The target, a bacterial D-aminoacyl-tRNA deacylase: MRIVVQKVSQASVMIDADENQPETLEFNNLAEDERSINHGFVLLVGVEDADTDADVAWAAKKIAHMRIFEDDLGKMNRSILDVHGSILSISQFTVYANVKRGNRPSFTEAGSPEHAEKLWKQFNATLTKEYGIDVKTGIFASHMHVSLNNDGPVTIIVDSAIMRG

The starting design, a 73-residue minibinder: SKDAYTMDIEFNPKDGSAVVVIEGKNNMVLLRVAAQIMKAALAMGYDVEPAESYDKEKKLHKIEINMEPADDN

Predicted structure:
Amino acid sequence: MRIVVQKVSQASVMIDADENQPETLEFNNLAEDERSINHGFVLLVGVEDADTDADVAWAAKKIAHMRIFEDDLGKMNRSILDVHGSILSISQFTVYANVKRGNRPSFTEAGSPEHAEKLWKQFNATLTKEYGIDVKTGIFASHMHVSLNNDGPVTIIVDSAIMRG
Amino acid sequence: SKDAYTMDIEFNPKDGSAVVVIEGKNNMVLLRVAAQIMKAALAMGYDVEPAESYDKEKKLHKIEINMEPADDN
Repeated sequence: MRIVVQKVSQASVMIDADENQPETLEFNNLAEDERSINHGFVLLVGVEDADTDADVAWAAKKIAHMRIFEDDLGKMNRSILDVHGSILSISQFTVYANVKRGNRPSFTEAGSPEHAEKLWKQFNATLTKEYGIDVKTGIFASHMHVSLNNDGPVTIIVDSAIMRG
Repeated sequence: SKDAYTMDIEFNPKDGSAVVVIEGKNNMVLLRVAAQIMKAALAMGYDVEPAESYDKEKKLHKIEINMEPADDN
């Protein structure tokens, strides 16, 4: 699981309506605070076929505890928990390598898209349930328009493959 | 803030390709963000093709990142 972390002072998401994806049709009719955050993270979440529940748990723990917010002395000593930050979670780097590699649809196994969506939703739920973080989401595999105010030049990659050694 | 930027993400579910377009006033911010996006995409098994431009009417820098799943060699 690979995550691009963008520290923000504000962010929002809008989604193009797609009749083939019914959850998109009313997304922009949500209240603005359901599609936006103040200070916190925009996460660009990539899930790969090799990822498991362990990758999700490790990545969520890393996101919750990483110290990249300034303390009163201007040092990076605070986590998103310490500053009561919010998360806008975007599924972006979803690998459809199985679609590209095979001309045969697999209906007997969880396909790469189903696996990726499941783990992305599990990652979001872990941040909320285990860490008490306010998490807003886009829609998996939709056309998304993210607007954000970068809060300094902090852009970081979190990669769970290092956990697997 | 002049460090603000927008990101448009278009995903093609049929072939797994994506286009990410970032646009903003500070080109150094865009270049740093684009570098991290491309690094993550390469590590996920994508081929990446960046294209830089400048919109004179909006006075905005633009980086378009075309991402396609790489074939196995």

The binder's first strand paired with the target's strand from M144 to L148, while its first helix lay against the target's R2, L44, F93, T155 and I157. Each round made swaps in the running best and was compared with it. Plausible as they may look, all structures and binding effects here were computed, not measured.

## Round 1: I9G

The binder's I9 packed against the target's Q92 and shared a backbone hydrogen bond with M144. With I9G, predicted affinity fell sharply, and no reliable pose emerged. Glycine has no side chain to pack and favors strands poorly, so it probably loosened the pairing. I9 stayed.

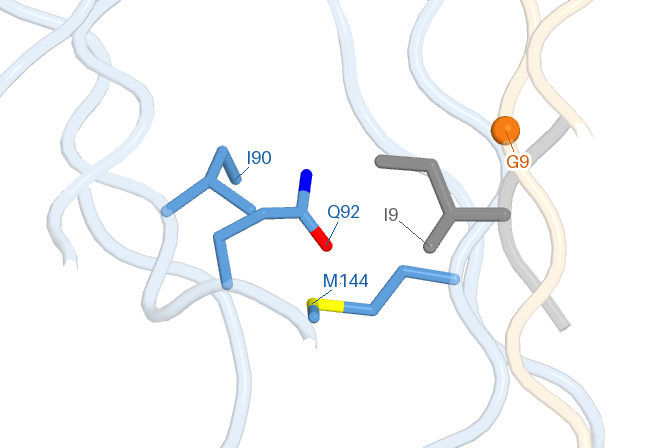
I9G beside the target's I90, Q92 and M144, with the old side chain gray, the new one orange and target residues blue. Only one of the repeated predictions is pictured each time, with dashes for its possible hydrogen bonds; only those that persist from model to model count as bonds in the text.

## Round 2: F11Y

F11, at the end of the same strand, rested on the target's Y96 and A141. Incorporating F11Y boosted predicted affinity, giving a new running best. Y11 touched A141 but no longer Y96, and the binder's P69 lost contact with the target's K100. That doesn't explain the gain, though later models showed Y11 hydrogen bonding to the target's T94 backbone, a plausible use for its added hydroxyl.

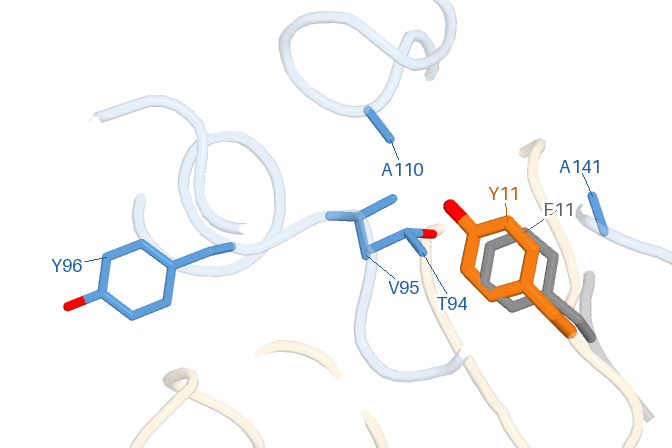
F11Y with the target's T94, V95, Y96, A110 and A141.

## Round 3: E10A/I37V

The strand residue E10 leaned on the target's H143, and I37, in the helix, on its L44 and F93. With E10A/I37V, the modelled complex seemed far more loosely bound and had no trustworthy pose. Both swaps shortened a contacting side chain, so either could have been responsible. Neither was kept.

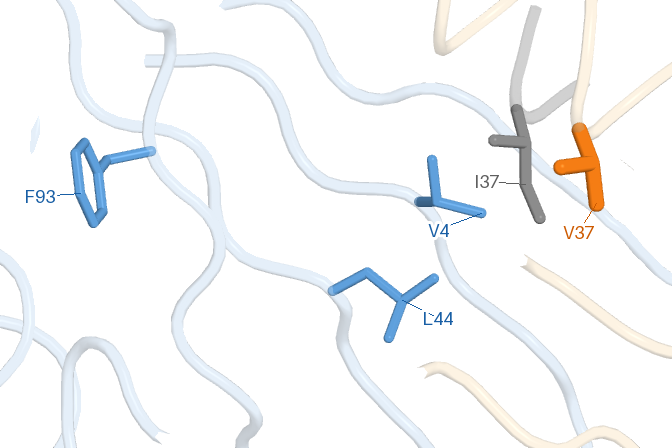
I37V near the target's V4, L44 and F93.

## Round 4: T6N/Q36H

T6, in the strand, touched the target's S147, while the helix residue Q36 touched its T155. Introducing T6N/Q36H greatly decreased predicted affinity, leaving the pose uncertain, and the pair was dropped. Asparagine suits a strand less well than threonine, and histidine is more rigid than glutamine, but their effects couldn't be separated.

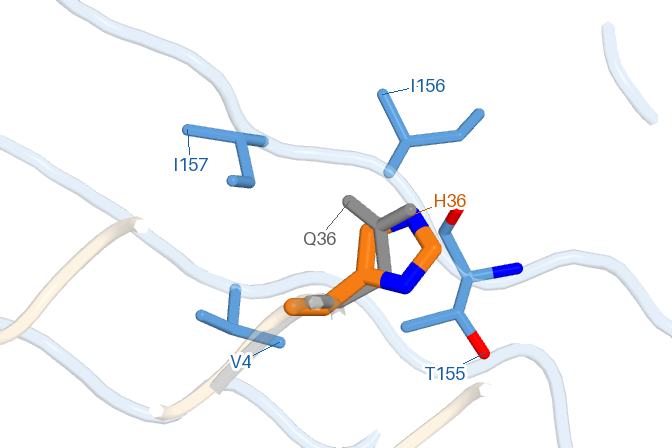
Q36H near the target's V4, T155, I156 and I157.

## Round 5: D3Q

D3, in the loop before the first strand, only grazed the target's N150. With D3Q made, binding was predicted to be much poorer, with no dependable pose. So faint a contact hardly accounts for that, although a short side chain may help shape this loop. The swap was discarded.

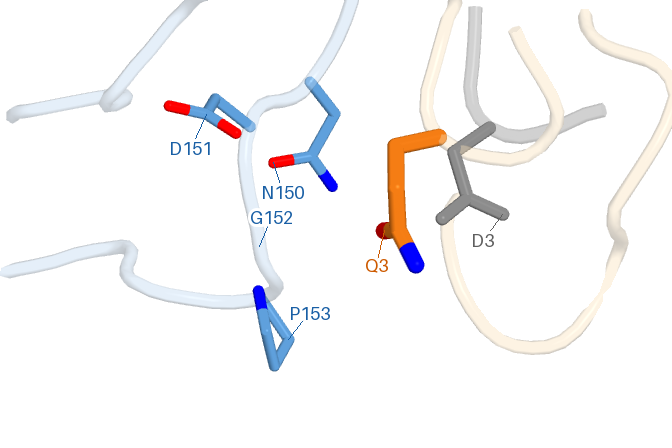
D3Q, laid onto the earlier design's pose, with the target's N150, D151, G152 and P153.

## Round 6: V29L/D72E

V29, in the helix, packed against the target's N150. D72, in the tail, lay against the target's K100 and shared a backbone hydrogen bond with it. With V29L/D72E, predicted affinity rose, and both swaps were carried forward.

L29 still met N150, while E72 merely brushed the target's K100 and G102. The binder's D3 gained a backbone hydrogen bond with N150, and its A4 left the target's N149. Leucine's longer reach may have settled this corner, though this round alone couldn't assign credit.

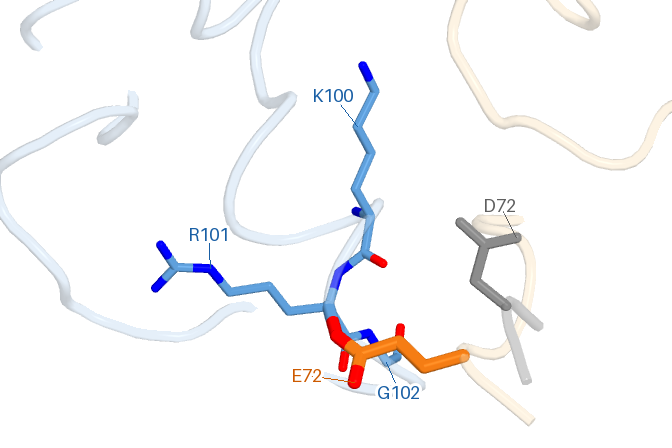
D72E beside the target's K100, R101 and G102.

## Round 7: Q36N

Q36 now lay across the target's T155 and I157. Incorporating Q36N left predicted affinity about the same. N36 hydrogen bonded to T155's side chain and backbone and still reached I157. Elsewhere, the binder's S1 bonded to the target's N149, and L29 met its P153. Either amide seemed to suit this partly polar spot, and the running best kept Q36.

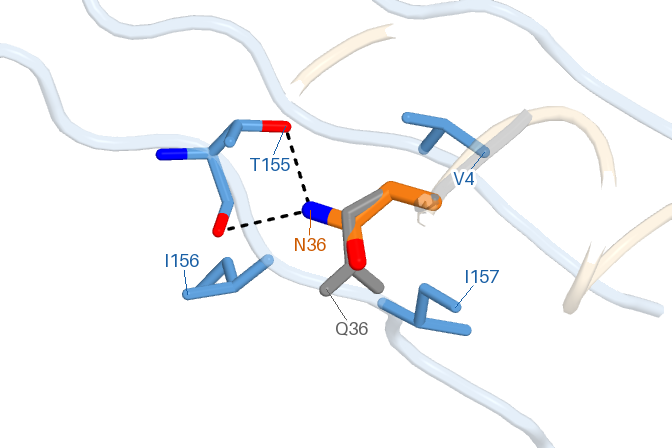
Q36N with the target's V4, T155, I156 and I157.

## Round 8: E72D

E72 was only skimming the target's K100 and G102. With E72D, the modelled complex seemed about as tightly bound. D72 made no lasting contact, and the binder's Q36 slipped off the target's I157. E72 stayed, but since undoing that swap made little difference, V29L probably supplied the gain in round 6.

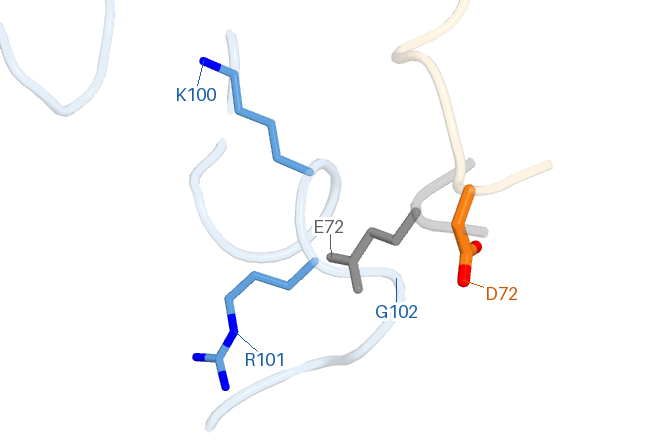
E72D beside the target's K100, R101 and G102.

## Round 9: D3N

D3 held the target's N150 through a backbone-to-backbone hydrogen bond. Introducing D3N increased predicted affinity, and this became the running best. N3 kept that bond, added another to N150's backbone and packed against the residue. Asparagine is about the size of aspartate but can donate a hydrogen bond, which likely suited the backbone within its reach.

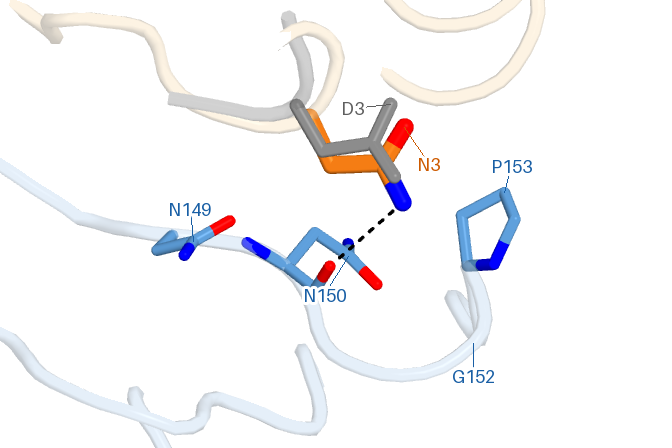
D3N with the target's N149, N150, G152 and P153.

## Round 10: Y5S

Y5, early in the first strand, hydrogen bonded to the target's Q6 and N150, paired with L148's backbone and packed on L148 and N150. With Y5S made, binding was expected to be far poorer, and no convincing pose was found. Serine keeps a hydroxyl but presumably could neither reach the same partners nor replace the ring's packing. Y5 remained.

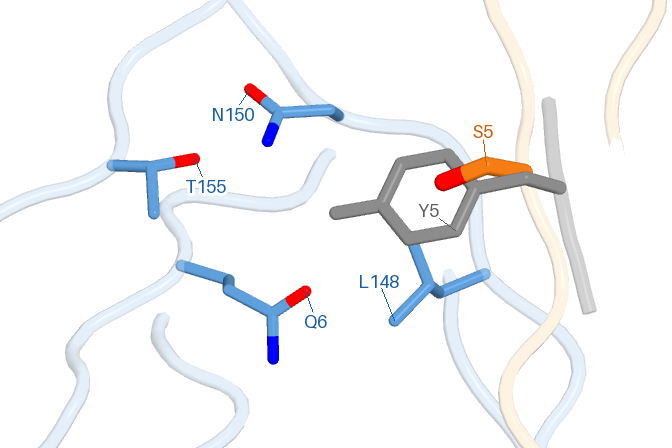
Y5S, placed on the earlier design's pose, with the target's Q6, L148, N150 and T155.

## Round 11: P13Y

P13, in the loop after the first strand, lightly touched the target's Y96 and A141. With P13Y, predicted affinity fell, so proline stayed. Y13 packed on A141 and made a backbone hydrogen bond to Y96, contacts that don't explain a loss. Proline's stiffening of the loop may have been worth more.

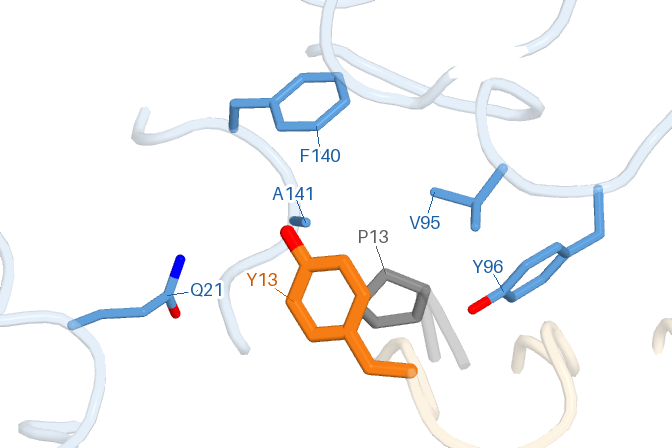
P13Y among the target's Q21, V95, Y96, F140 and A141.

## Round 12: Y5L/L29K

Y5 engaged the target's Q6, L148 and N150, while L29 covered its N150 and P153. Incorporating Y5L/L29K cut predicted affinity steeply and left no credible pose. Leucine lacks tyrosine's hydroxyl, and lysine put a charge where a hydrophobic side chain had packed. Either could have hurt, and both were set aside.

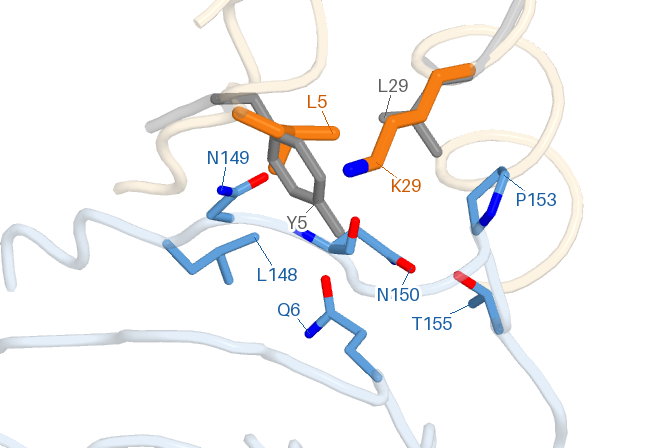
Y5L/L29K, overlaid on the earlier design's pose, with the target's Q6, L148, N149, N150, P153 and T155.

## Round 13: L29F/A70R

L29 sat on the target's N150 and P153, and A70, in the tail, just reached its K100. With L29F/A70R, the modelled complex seemed much more loosely bound, and the pair was dropped. Both new residues kept the old contacts, but the binder's Y11 lost its hydrogen bond to the target's T94 backbone. The cause was unclear: the ring may have fitted awkwardly, or the target's lysine may have repelled the arginine.

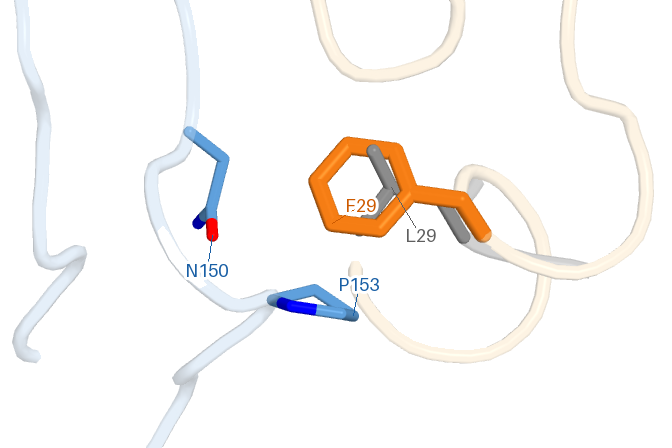
L29F against the target's N150 and P153.

## Round 14: L29E/D71L

L29 again started on the target's N150 and P153, while the tail's D71 had a glancing contact with its K100. Introducing L29E/D71L decreased predicted affinity. E29 hydrogen bonded to N150 but gave up the packing, and L71 had no steady partner. Lost hydrophobic contact or lost negative charge near K100 could explain it. Neither swap was retained.

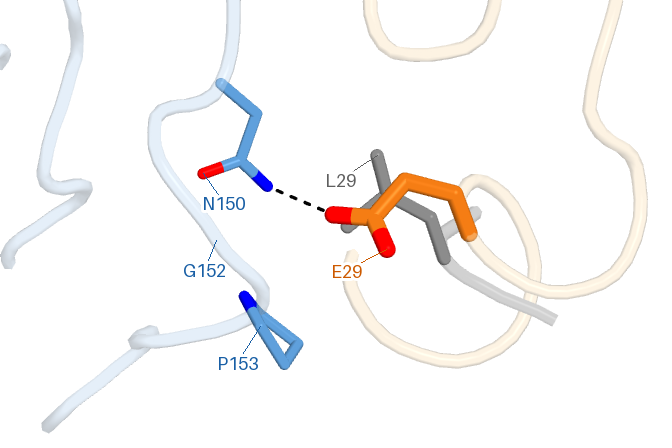
L29E near the target's N150, G152 and P153.

## Round 15: N3Q/P13K

N3 was hydrogen bonded and packed against the target's N150, and P13 grazed its Y96 and A141. With N3Q/P13K made, binding was predicted to be far poorer, so the running best stood. Q3 kept only the backbone-to-backbone bond. K13 packed on A141, and the binder's Y11 regained Y96. Both swaps were suspect, since glutamine at position 3 and replacing P13 had each fared badly alone.

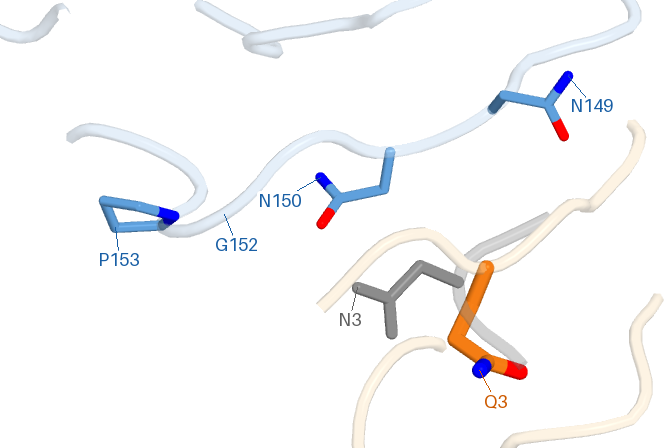
N3Q with the target's N149, N150, G152 and P153.

## Round 16: M67W

M67, in the binder's last strand, packed against the target's F93. With M67W, predicted affinity dropped steeply, and methionine stayed. W67 touched both Q92 and F93, but the binder's Y46 lost F93, and its A43 lost a backbone hydrogen bond to the target's R2. The bulky ring probably pushed its neighbors out of place.

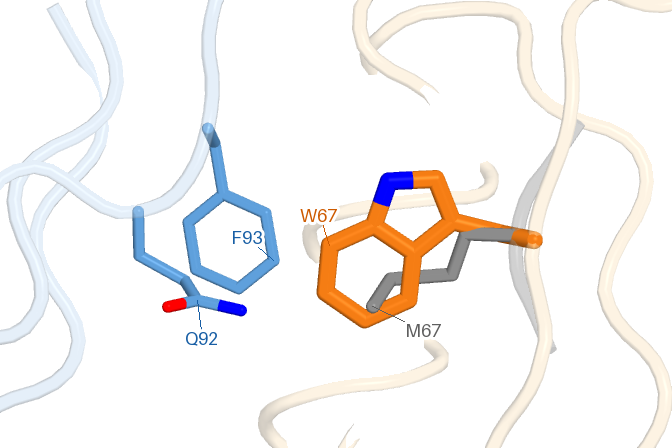
W67 replacing methionine beside the target's Q92 and F93.

## Round 17: M44I

The binder's M44, late in the helix, touched the target's R2, G46, V47, E48 and F93. Incorporating M44I reduced predicted affinity, so it wasn't kept. I44 picked up V95 but lost G46 and V47. Shorter and branched, isoleucine likely couldn't follow the surface as flexible methionine did.

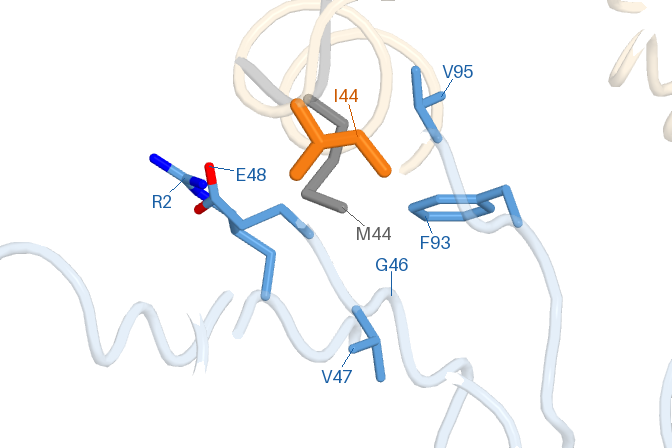
M44I among the target's R2, G46, V47, E48, F93 and V95.

## Round 18: D8T/Y46W

D8, in the first strand, hydrogen bonded to the target's H143. The binder's Y46, in its third strand, lay on the target's F93 and V95. With D8T/Y46W, the modelled complex seemed more loosely bound, and both were dropped. T8 packed on H143 and bonded to H145 instead. W46 lost V95, and the binder's Y11 lost its bond to the target's T94 backbone. Crowding by tryptophan was plausible, but so was a cost from removing the acid.

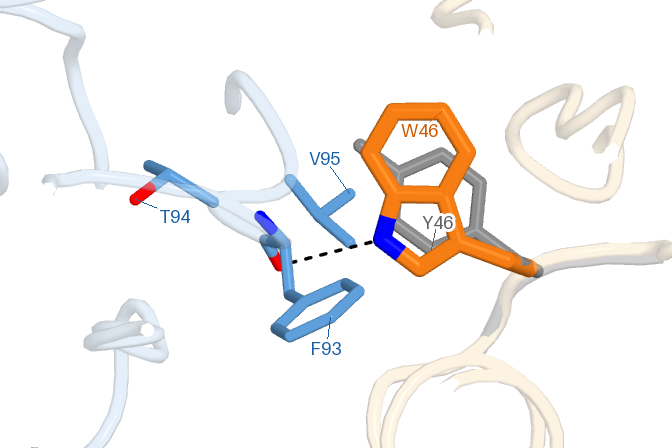
Y46W beside the target's F93, T94 and V95.

## Round 19: D8E

D8 began with its hydrogen bond to the target's H143. Introducing D8E increased predicted affinity, and the swap was kept. E8 preserved that bond and packed against both H143 and H145. The binder's I9 also gained contact with the target's I90, and E10 bonded to H143. The extra methylene probably let the acid lie along the histidines, and glutamate suits strands better than aspartate.

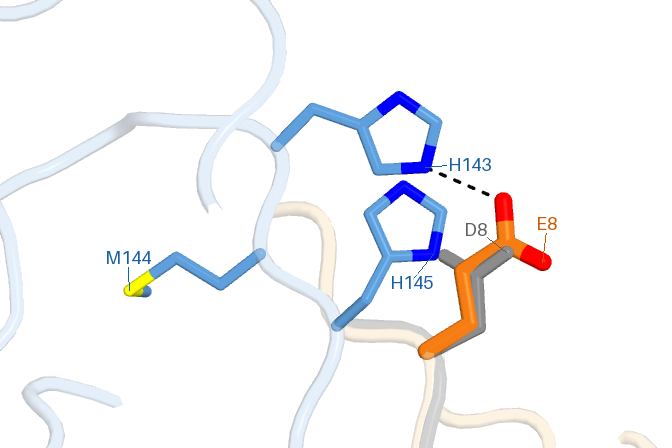
D8E with the target's H143, M144 and H145.

## The final design

The overall best carried D3N/D8E/F11Y/V29L/D72E. It was predicted to bind far better than the starting design, with a confidently modelled interface.

Its sequence: SKNAYTMEIEYNPKDGSAVVVIEGKNNMLLLRVAAQIMKAALAMGYDVEPAESYDKEKKLHKIEINMEPADEN

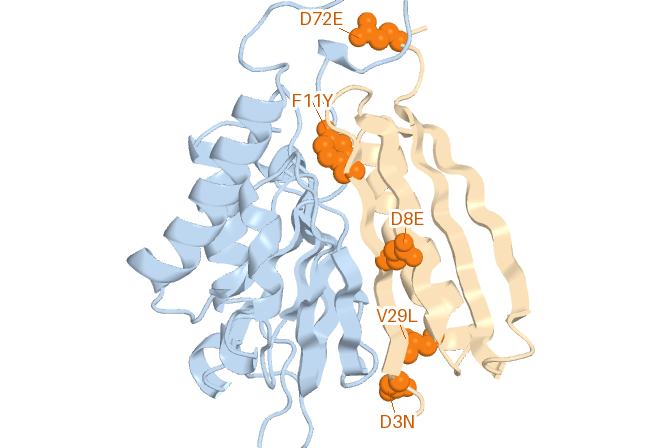
The final complex, with the target pale blue, the binder pale orange and side chains that differ from the start as orange spheres.

## What the target wants

The predictions favor a binder strand paired with the target's M144, V146 and L148. Along it, they favor tyrosine at binder position 5 to pack and hydrogen bond, isoleucine at 9 against the target's I90 and Q92, glutamate at 8 along its histidines, and tyrosine at 11 near its T94 backbone. Around the target's N150 and P153, the preferred pair was asparagine at binder position 3 and leucine at 29.

The target's F93 was covered by the binder's I37, M44, Y46 and M67, and methionine was favored over the alternative tried at both 44 and 67. Binder position 36 accepted either amide, and 72 either acid.

The predictions argue against small residues at binder positions 5 and 9, glutamine at 3, replacing the proline at 13, and tryptophan at 67. Charged or aromatic residues at 29 also fared poorly, though only in combination with other swaps.